# Designing a minibinder against TsaE, one mutation at a time

The target is TsaE, a bacterial protein that helps make a modified base found in many tRNAs. The binder is a 90-residue helical minibinder.

Target sequence: MKMTYTQKDLPEMAEKILKNVKSKVILFKGSMGVGKTTLIKELANHLGSQDTASSPTFAIVNEYEIPDDLIYHFDFYRIKDIQEALDLGVEDYLYSGHFVFIEWPEKIESLLPEDAVELYIRMGMDGTRTLTIDI

Starting binder sequence: QNFTKKERKKMITKFIEVVLELSDKEIEENPGVDKKRLFELRKEISLVFIAFYEKGLPAEEMIKRVKKLLKKYNFKGADELIKRFKEILN

Predicted complex (target, then binder):
């Protein structure tokens, strides 16, 4: 699946993403500042989160409540090594059956479930974003 | 045995599921169990999985290392865990 979008398109994109992904574990790949966190906030909102999907800059994982479920949002940008993720019990979150949205998933590649959905965002030369989902 | 990285990832996903399932079962069946011991076991087993994926550790050596960890931590489900790992490898 491949989609080009701007910020105005985010709500429609969140709906399309959620209808088409086959795993609740979603890996967000792309360069710094490409809009991964913004998309995650929109997905959380679409799933019914009443909290803003914002996290303290020093927290690796945040939890958001939604109707009959949870969202775990990981940002591994600052982890030093994979042992830090193990110390957090990352496998419990990955296999919890809840939504798990991961920024910088490359940092824990060997631990990621085989069926996790990869989502890649790149910026175009005109300021649009192109999203690719490996479904 | 010469597994591809893709095959090893698929196996590791199943290995982690077994470890979590059987260690959760020990907690459920024994409410007074030392959960810290089981958490440390999970971490050390996952380091073996990382070697299996990143370093291409042979499956026989992976099983040997896991067996030593299961004994070290006196894990109640050790025989069942090894049985299920071997089934996944076949």
């Amino acid at each position: 699946m491949k989609m080009t979008y701007t910020q105005k398109d985010l709500p429609e994109m969140a709906e399309k993403i959620l209808k088409n992904v086959k795993s609740k574990v979603i890996l967000f790949k792309g360069s710094m500042g490409v809009g991964k966190t913004t998309l995650i906030k929109e997905l959380a909102n679409h799933l019914g989160s009443q909290d803003t999907a914002s996290s303290p800059t020093f927290a690796i994982v945040n939890e958001y409540e939604i109707p009959d479920d949870l969202i775990y949002h990981f940002d591994f940008y600052r982890i030093k090594d994979i042992q830090e993720a193990l110390d957090l019990g990352v496998e419990d979150y990955l296999y919890s059956g809840h939504f798990v949205f991961i920024e910088w998933p490359e940092k824990i590649e060997s631990l990621l479930p085989e069926d996790a959905v990869e989502l890649y965002i790149r910026m175009g030369m005109d300021g649009t974003r192109t999203l690719t989902i490996d479904i | 045995q010469n597994f591809t990285k893709k095959e090893r990832k698929k196996m590791i996903t199943k290995f982690i599921e077994v470890v979590l399932e059987l260690s959760d079962k020990e907690i459920e069946e024994n409410p007074g169990v030392d959960k810290k011991r089981l958490f440390e076991l999970r971490k050390e087993i996952s380091l073996v999985f990382i070697a299996f994926y990143e370093k291409g550790l042979p499956a026989e050596e992976m099983i040997k290392r896991v067996k030593k960890l299961l004994k070290k931590y006196n894990f109640k489900g050790a025989d069942e865990l090894i049985k299920r790992f071997k089934e996944i490898l076949n």

Every structure and every effect on binding described here is computed, not measured in the laboratory.

## The site and the starting interface

The target surface is rich in acid: Asp87, Glu91, Asp92, Glu109 and Glu114 all lie in or beside it. Among them sit greasier residues, namely Ile82, Leu86, Tyr95 and Leu111.

The binder meets this surface with its first two helices. On helix 1, Lys9 forms a salt bridge with target Glu109, Thr13 hydrogen-bonds to the backbone of Glu114, and Ile16, Glu17 and Leu20 lie against Tyr95. On helix 2, Arg42 pairs with Asp92 and Lys43 with Asp87, Ser46 hydrogen-bonds to Glu91, and Phe39, Leu47, Ile50 and Tyr53 add packing. Helix 3 stays away from the target.

Each step below changes the template, meaning the best design so far. A mutation is kept only if the predicted result improves.

## Step 1: Ile12Val

Ile12 is on helix 1, at the edge of the interface, where it only grazes target Ser110. Valine is also nonpolar and just one carbon smaller. The mutation is predicted to be strongly harmful, so the template keeps Ile12. The model finds no reliable placement for the variant, leaving no new contacts to read. So light a contact doesn't explain so large an effect.

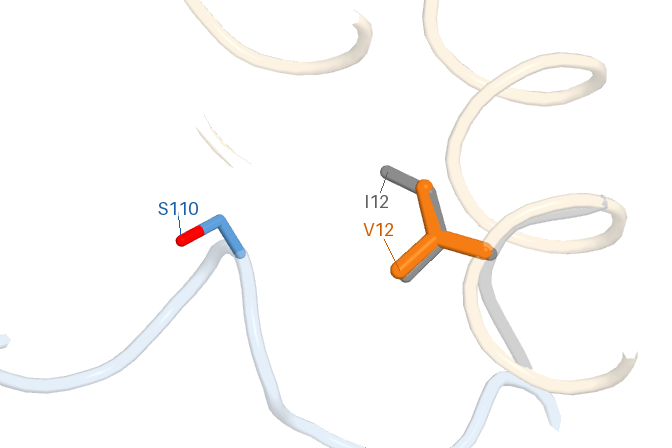
Ile12Val on the binder, laid onto the earlier design's pose near target Ser110, with the old side chain gray, the new one orange and the target blue. Here and below, any dashes link polar atoms that lie close in one sampled model; some don't hold up in repeat predictions, and the text doesn't count them.

## Step 2: Phe15Met

Phe15, also on helix 1, has no steady contact with the target. Methionine replaces its flat aromatic ring with a flexible chain. Predicted binding is much weaker, again without a dependable pose, and Phe15 stays. With no target contact to lose, the damage is probably indirect: the ring may help to hold the binder's own helices together.

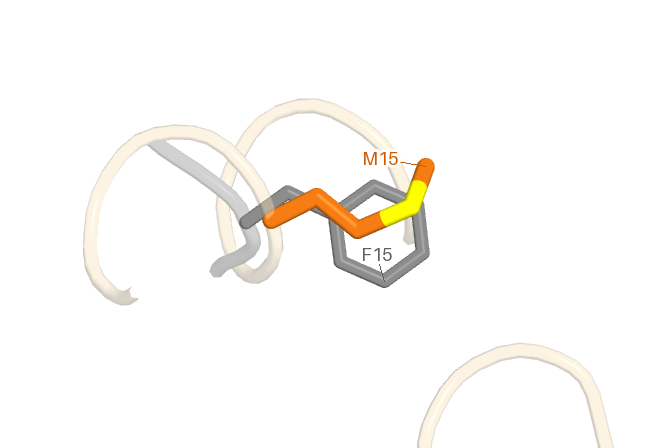
Phe15Met on the binder, with no target residue close enough to be drawn.

## Step 3: Met62Leu

Met62 is on helix 3 and doesn't touch the target. Leucine is similarly greasy but branched and less flexible. The predicted effect is positive, and Leu62 joins the template. Leu62 makes no steady target contact either, so any benefit is likely to come through the binder's own packing.

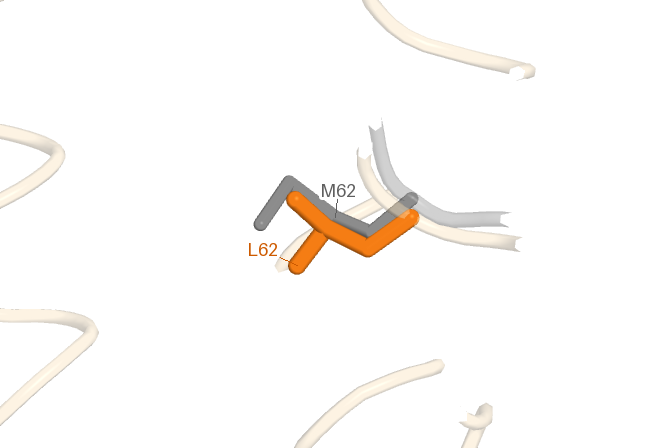
Met62Leu on the binder, with no target residue close enough to be drawn.

## Step 4: Lys10Arg, Glu17Gly and Glu54Tyr

Three mutations arrive together. Lys10 rests against target Glu114, and arginine would keep its positive charge. Glu17 lies against Tyr95, and glycine removes its side chain altogether. Glu54, on helix 2, just reaches Ser110, and tyrosine makes it large and aromatic. The combination is predicted to be very harmful, and the template is unchanged. No confident interface remains to inspect. Glycine loosens helices, which may contribute, but the three effects can't be separated.

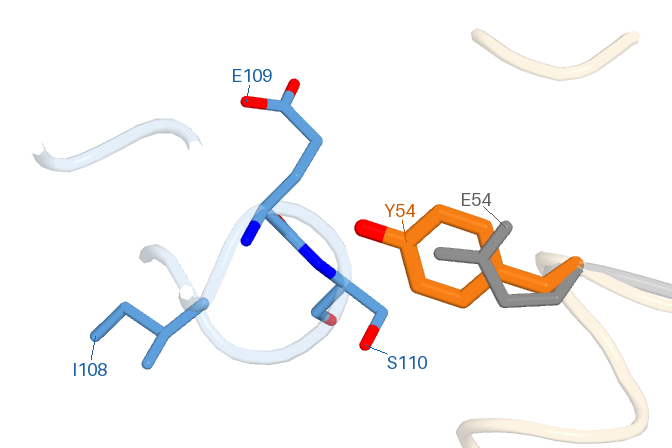
Glu54Tyr on the binder, laid onto the earlier design's pose near target Ile108, Glu109 and Ser110.

## Step 5: Lys9Asn

Lys9 makes two kinds of contact with target Glu109: a salt bridge with its side chain and a hydrogen bond to its backbone. Asparagine is polar but shorter and uncharged. Predicted binding is far weaker, and Lys9 remains. The variant has no trustworthy pose, but a likely reason is the lost charge, since asparagine can't form a salt bridge with Glu109.

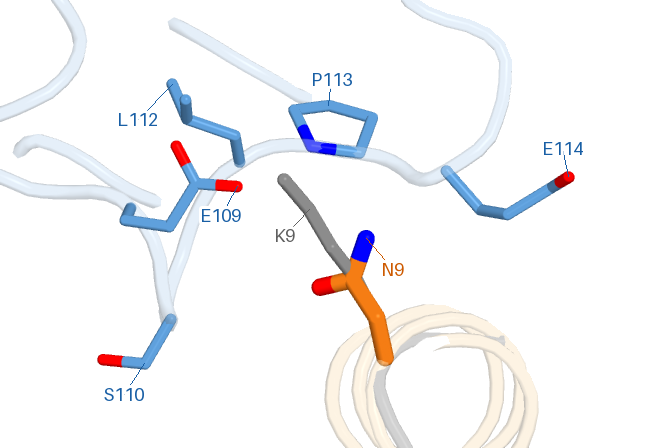
Lys9Asn on the binder, laid onto the earlier design's pose near target Glu109, Ser110, Leu112, Pro113 and Glu114.

## Step 6: Ile50Tyr

Ile50, on helix 2, packs against target Ile82, one nonpolar side chain against another. Tyrosine is much bulkier and carries a polar hydroxyl. This mutation, too, is predicted to be severely harmful, and the template keeps Ile50. The model gives no settled position for Tyr50. Its extra size may be more than this spot can hold.

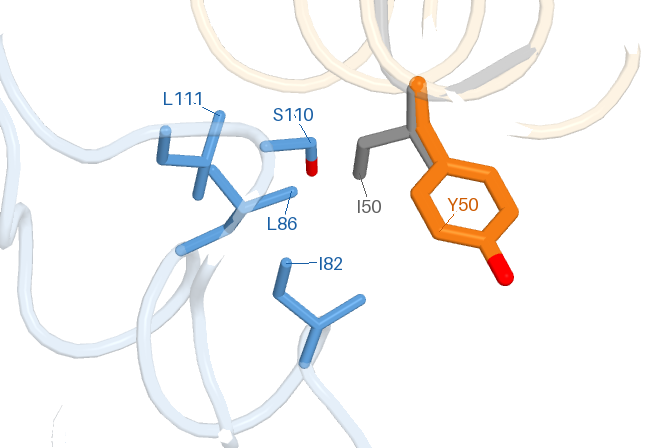
Ile50Tyr on the binder, laid onto the earlier design's pose near target Ile82, Leu86, Ser110 and Leu111.

## Step 7: Leu20Met, Leu47Asp and Tyr53Ile

Leu20 packs on target Tyr95, Leu47 on Gln83 and Leu86, and Tyr53 on Glu109 and Ser110. Methionine keeps position 20 nonpolar, aspartate puts a negative charge at position 47, and isoleucine removes the ring and hydroxyl at position 53. Together they are predicted to weaken binding greatly, so none is carried forward. The pose is lost as well. A charged Asp47 is a poor partner for Leu86 and a plausible culprit, though the trio doesn't isolate it.

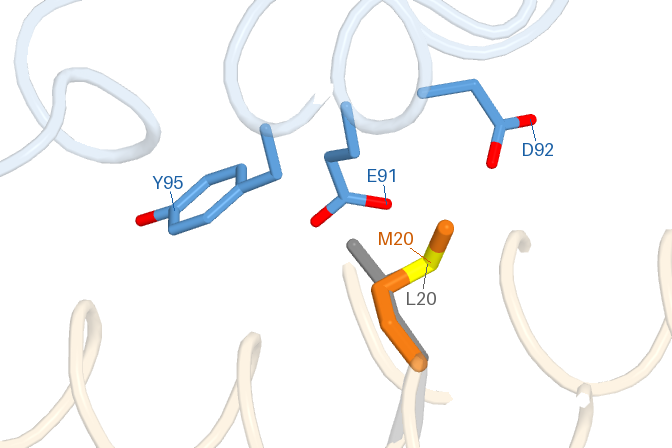
Leu20Met on the binder, laid onto the earlier design's pose near target Glu91, Asp92 and Tyr95.

## Step 8: Glu17Lys

Glu17 lies against the ring of target Tyr95. Lysine is also long and flexible, but it reverses the charge from negative to positive. The mutation is predicted to be greatly helpful, and Lys17 enters the template. It still packs on Tyr95, so the contact itself hardly changes. The gain probably reflects charge: a positive residue suits this acidic surface better than a negative one, even though no new salt bridge appears.

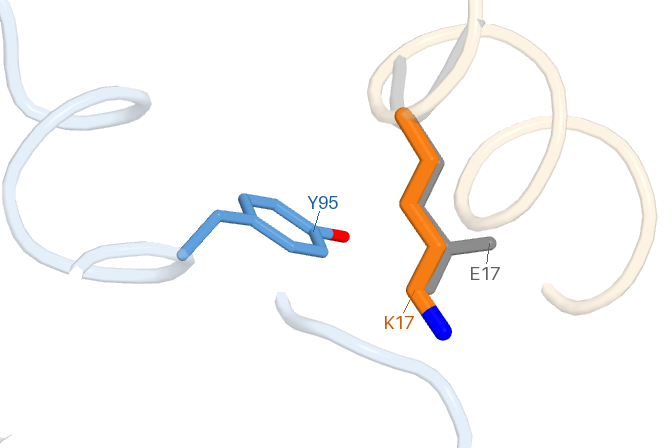
Glu17Lys on the binder beside target Tyr95.

## Step 9: Glu28Lys

Glu28 is on helix 1 but has no steady contact with the target. The mutation makes the same charge reversal as the previous step, this time away from the interface. It is predicted to be harmless, with essentially no change, and the template keeps Glu28. Lys28 doesn't reach the target either, which fits the neutral result.

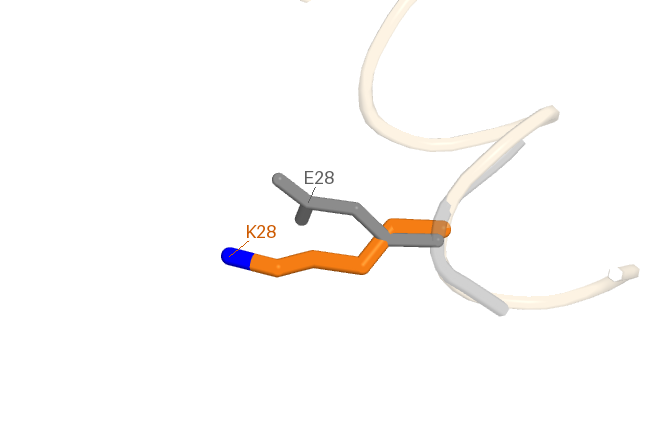
Glu28Lys on the binder, with no target residue close enough to be drawn.

## Step 10: Thr13Asp, Lys17Pro and Lys68Arg

Thr13 packs on target Tyr95 and hydrogen-bonds to the backbone of Glu114; aspartate would bring a negative charge there. Lys17 lies on Tyr95, and proline would replace it in mid-helix. Lys68, on helix 3, touches nothing on the target, and arginine preserves its charge. The predicted effect is strongly negative, and all three are dropped. No reliable pose survives. Proline tends to break helices, which may be part of the problem, but the shares remain unknown.

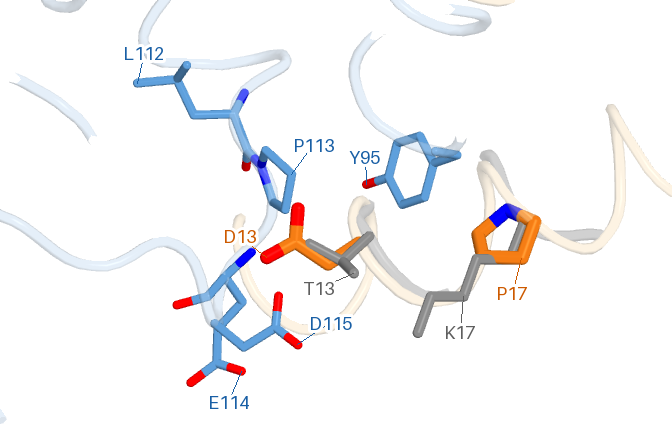
Thr13Asp and Lys17Pro on the binder, laid onto the earlier design's pose near target Tyr95, Leu112, Pro113, Glu114 and Asp115.

## Step 11: Ile12Val, Leu47Ser and Gly56Lys

Ile12Val returns, now with two companions. Ile12 still only skims Ser110. Leu47 packs on target Leu86, and serine is smaller and polar. Gly56 sits in a loop away from the target, where lysine adds a long, charged side chain. As a group, they are predicted to be helpful, and all three join the template.

Val12 keeps the faint touch on Ser110, Ser47 makes only light contact with Gln83 and Leu86, and Lys56 reaches nothing on the target. Elsewhere, Ile50 gains packing on Ser110 and Leu111, and Tyr53 gains a hydrogen bond to Glu109, while Lys9 loses some packing on Glu109. The new contacts may outweigh what Leu47 gave up, but no single mutation can claim the gain.

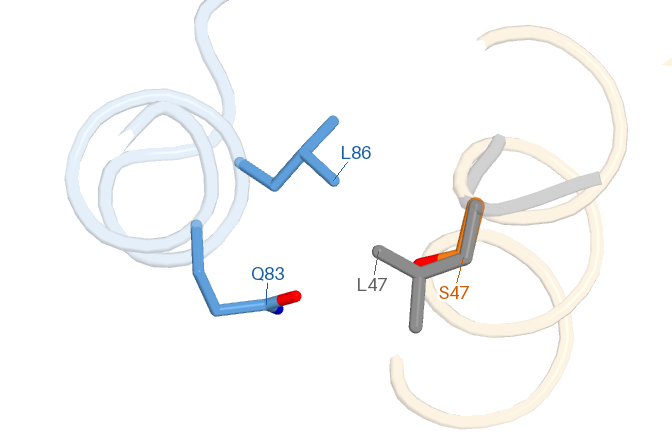
Leu47Ser on the binder near target Gln83 and Leu86.

## Step 12: Ser46Glu

Ser46 packs on target Leu86 and hydrogen-bonds to Glu91. Glutamate is longer and negatively charged. Predicted binding becomes much weaker, and Ser46 stays. Here the new contacts can be seen: Glu46 packs on Leu86 and Glu91, the hydrogen bond is gone, and Ile16 loses its contact with Leu111. Repulsion between the two nearby negative charges is the likely cause.

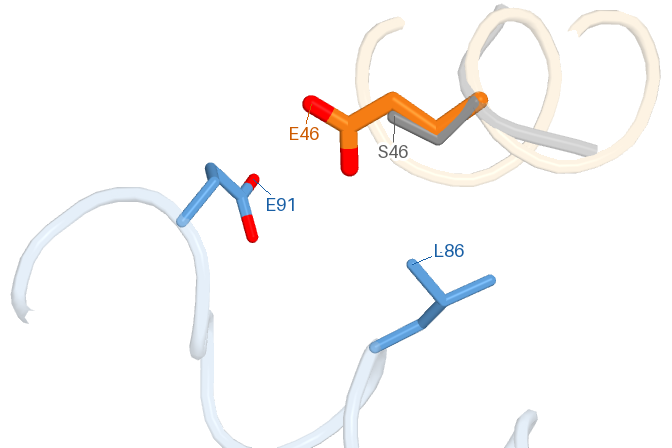
Ser46Glu on the binder near target Leu86 and Glu91.

## Step 13: Val12Glu, Lys43Arg and Ser46Arg

Val12 brushes Ser110, and glutamate makes it acidic. Lys43 packs on Leu86 and pairs with Asp87, and arginine keeps the positive charge. Ser46 holds its hydrogen bond to Glu91, and arginine is far larger and positive. The set is predicted to be very harmful, and the template stands. With no dependable pose and three simultaneous changes, the cause stays open.

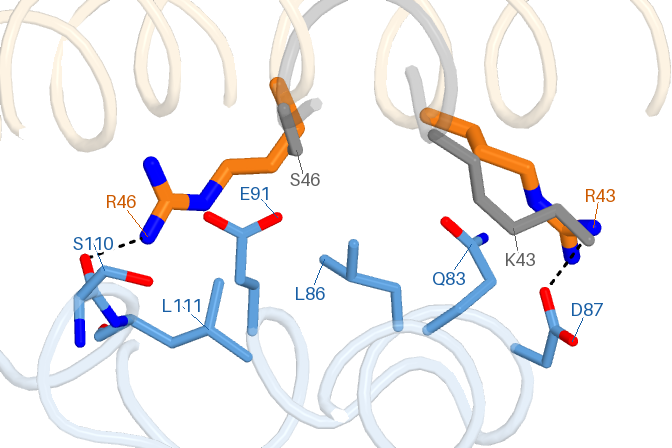
Lys43Arg and Ser46Arg on the binder near target Gln83, Leu86, Asp87, Glu91, Ser110 and Leu111.

## Step 14: Phe39Leu, Ser46Arg and Ile50Ser

Phe39 packs on target Asp87 and Gly89, and leucine removes its ring. Ser46Arg appears again, at the residue bonded to Glu91. Ile50 now packs on Ile82, Ser110 and Leu111, and serine gives up most of that nonpolar surface. A large loss of binding is predicted, and nothing is carried forward. The interface can't be modelled with confidence. Losing greasy contact at position 50 may matter, but it isn't tested alone here.

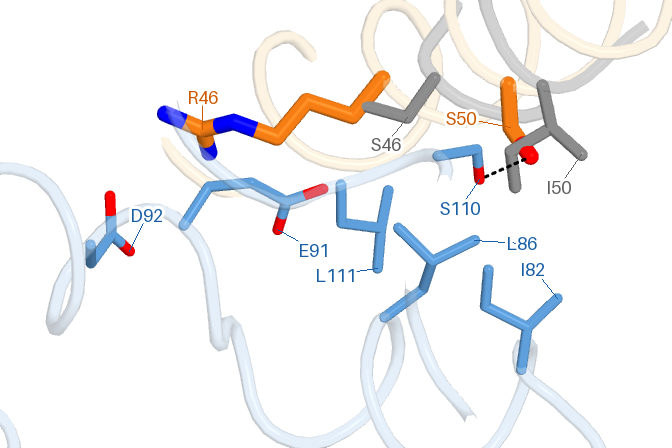
Ser46Arg and Ile50Ser on the binder near target Ile82, Leu86, Glu91, Asp92, Ser110 and Leu111.

## Step 15: Thr13Lys, Lys43His and Tyr53Phe

Thr13 packs on Tyr95 and Glu114 and hydrogen-bonds to the latter's backbone; lysine is longer and charged. Lys43 pairs with Asp87, and histidine is a less dependable positive charge. Tyr53 hydrogen-bonds to Glu109, and phenylalanine lacks the hydroxyl to do so. The trio is predicted to be highly harmful, and the template doesn't change. Again the pose is unreliable. Each mutation puts a polar contact at risk, but the group doesn't show which one matters most.

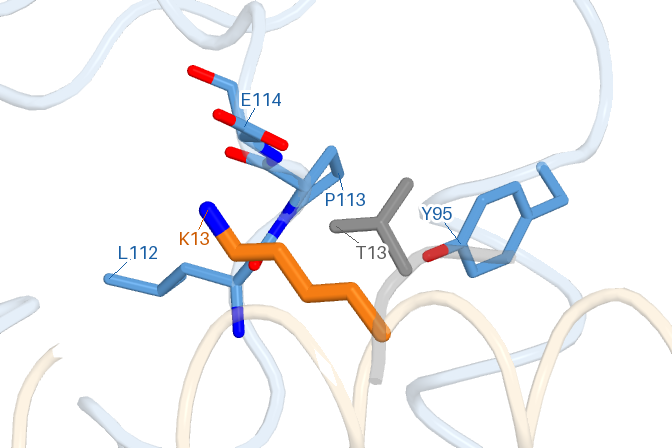
Thr13Lys on the binder near target Tyr95, Leu112, Pro113 and Glu114.

## Step 16: Lys10Val

Lys10 packs against target Glu114 without a recorded salt bridge. Valine is shorter, nonpolar and uncharged. The change is predicted to be harmless, leaving binding about the same, and the template keeps Lys10. Val10 still packs on Glu114, which suggests that the charge at this position contributes little.

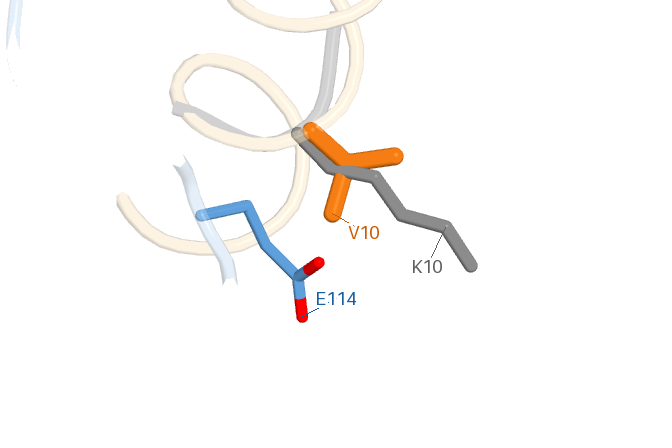
Lys10Val on the binder near target Glu114.

## Step 17: Thr13Lys

This is one of the mutations from step 15, now on its own. Thr13 still packs on Tyr95 and Glu114 and hydrogen-bonds to the Glu114 backbone. Alone, lysine is still predicted to be severely harmful, and Thr13 is retained. No confident pose forms. Lysine's greater length probably disturbs a spot that suits a small side chain, and its attraction to nearby acids evidently doesn't compensate in the model.

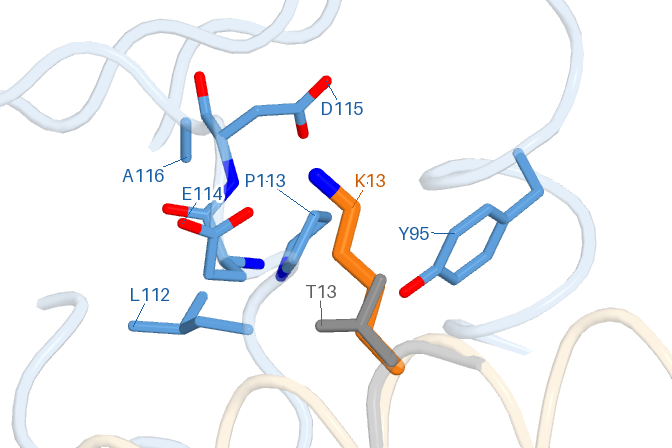
Thr13Lys on the binder, laid onto the earlier design's pose near target Tyr95, Leu112, Pro113, Glu114, Asp115 and Ala116.

## The best design

The best design is the template from step 11. It carries Ile12Val, Glu17Lys, Leu47Ser, Gly56Lys and Met62Leu, and its predicted binding is much stronger than that of the starting design.

Final binder sequence: QNFTKKERKKMVTKFIKVVLELSDKEIEENPGVDKKRLFELRKEISSVFIAFYEKKLPAEELIKRVKKLLKKYNFKGADELIKRFKEILN

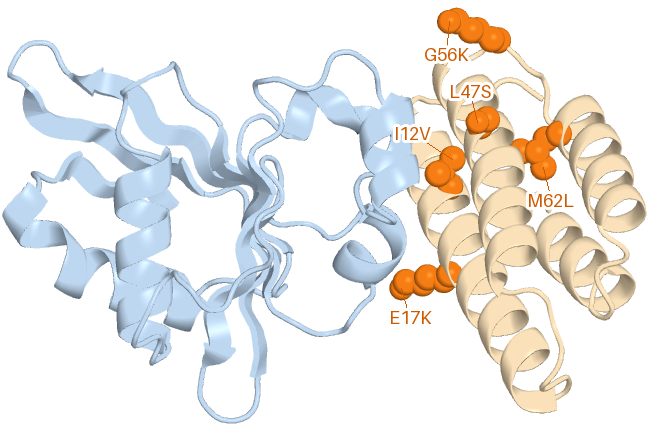
The whole final complex, with the target pale blue, the binder pale orange and the side chains that differ from the start shown as orange spheres.

## What this target wants from a binder

The predictions favor positive charge facing the acidic surface, but only in the right places. Lys9 should stay able to pair with Glu109, and lysine is much preferred to glutamate at position 17, beside Tyr95. Arg42 and Lys43 pair with Asp92 and Asp87; Arg42 is never varied, and Lys43 changes only in groups, so keeping both is sensible rather than proven. Position 10 is more forgiving, since valine does about as well as lysine.

Small polar residues suit two positions. Thr13 reaches the Glu114 backbone, and lysine fails there even alone. Ser46 bonds to Glu91, where glutamate brings like charges together; arginine appears only in losing groups, so its own effect is unsettled.

Position 50 wants a nonpolar side chain of moderate size, to pack on Ile82, Ser110 and Leu111. Tyrosine fails there alone, and serine fails in company. Phe39, Leu20 and Tyr53 also supply useful-looking contacts, though none is tested singly. Position 47 can apparently accept serine alongside other changes.

The main things to avoid are negative charge near Glu91, bulk at positions 13 and 50, and helix-breaking residues in helix 1, though that last caution rests on grouped mutations. Residues that never touch the target deserve care too: Phe15 appears important, while Met62Leu is predicted to help.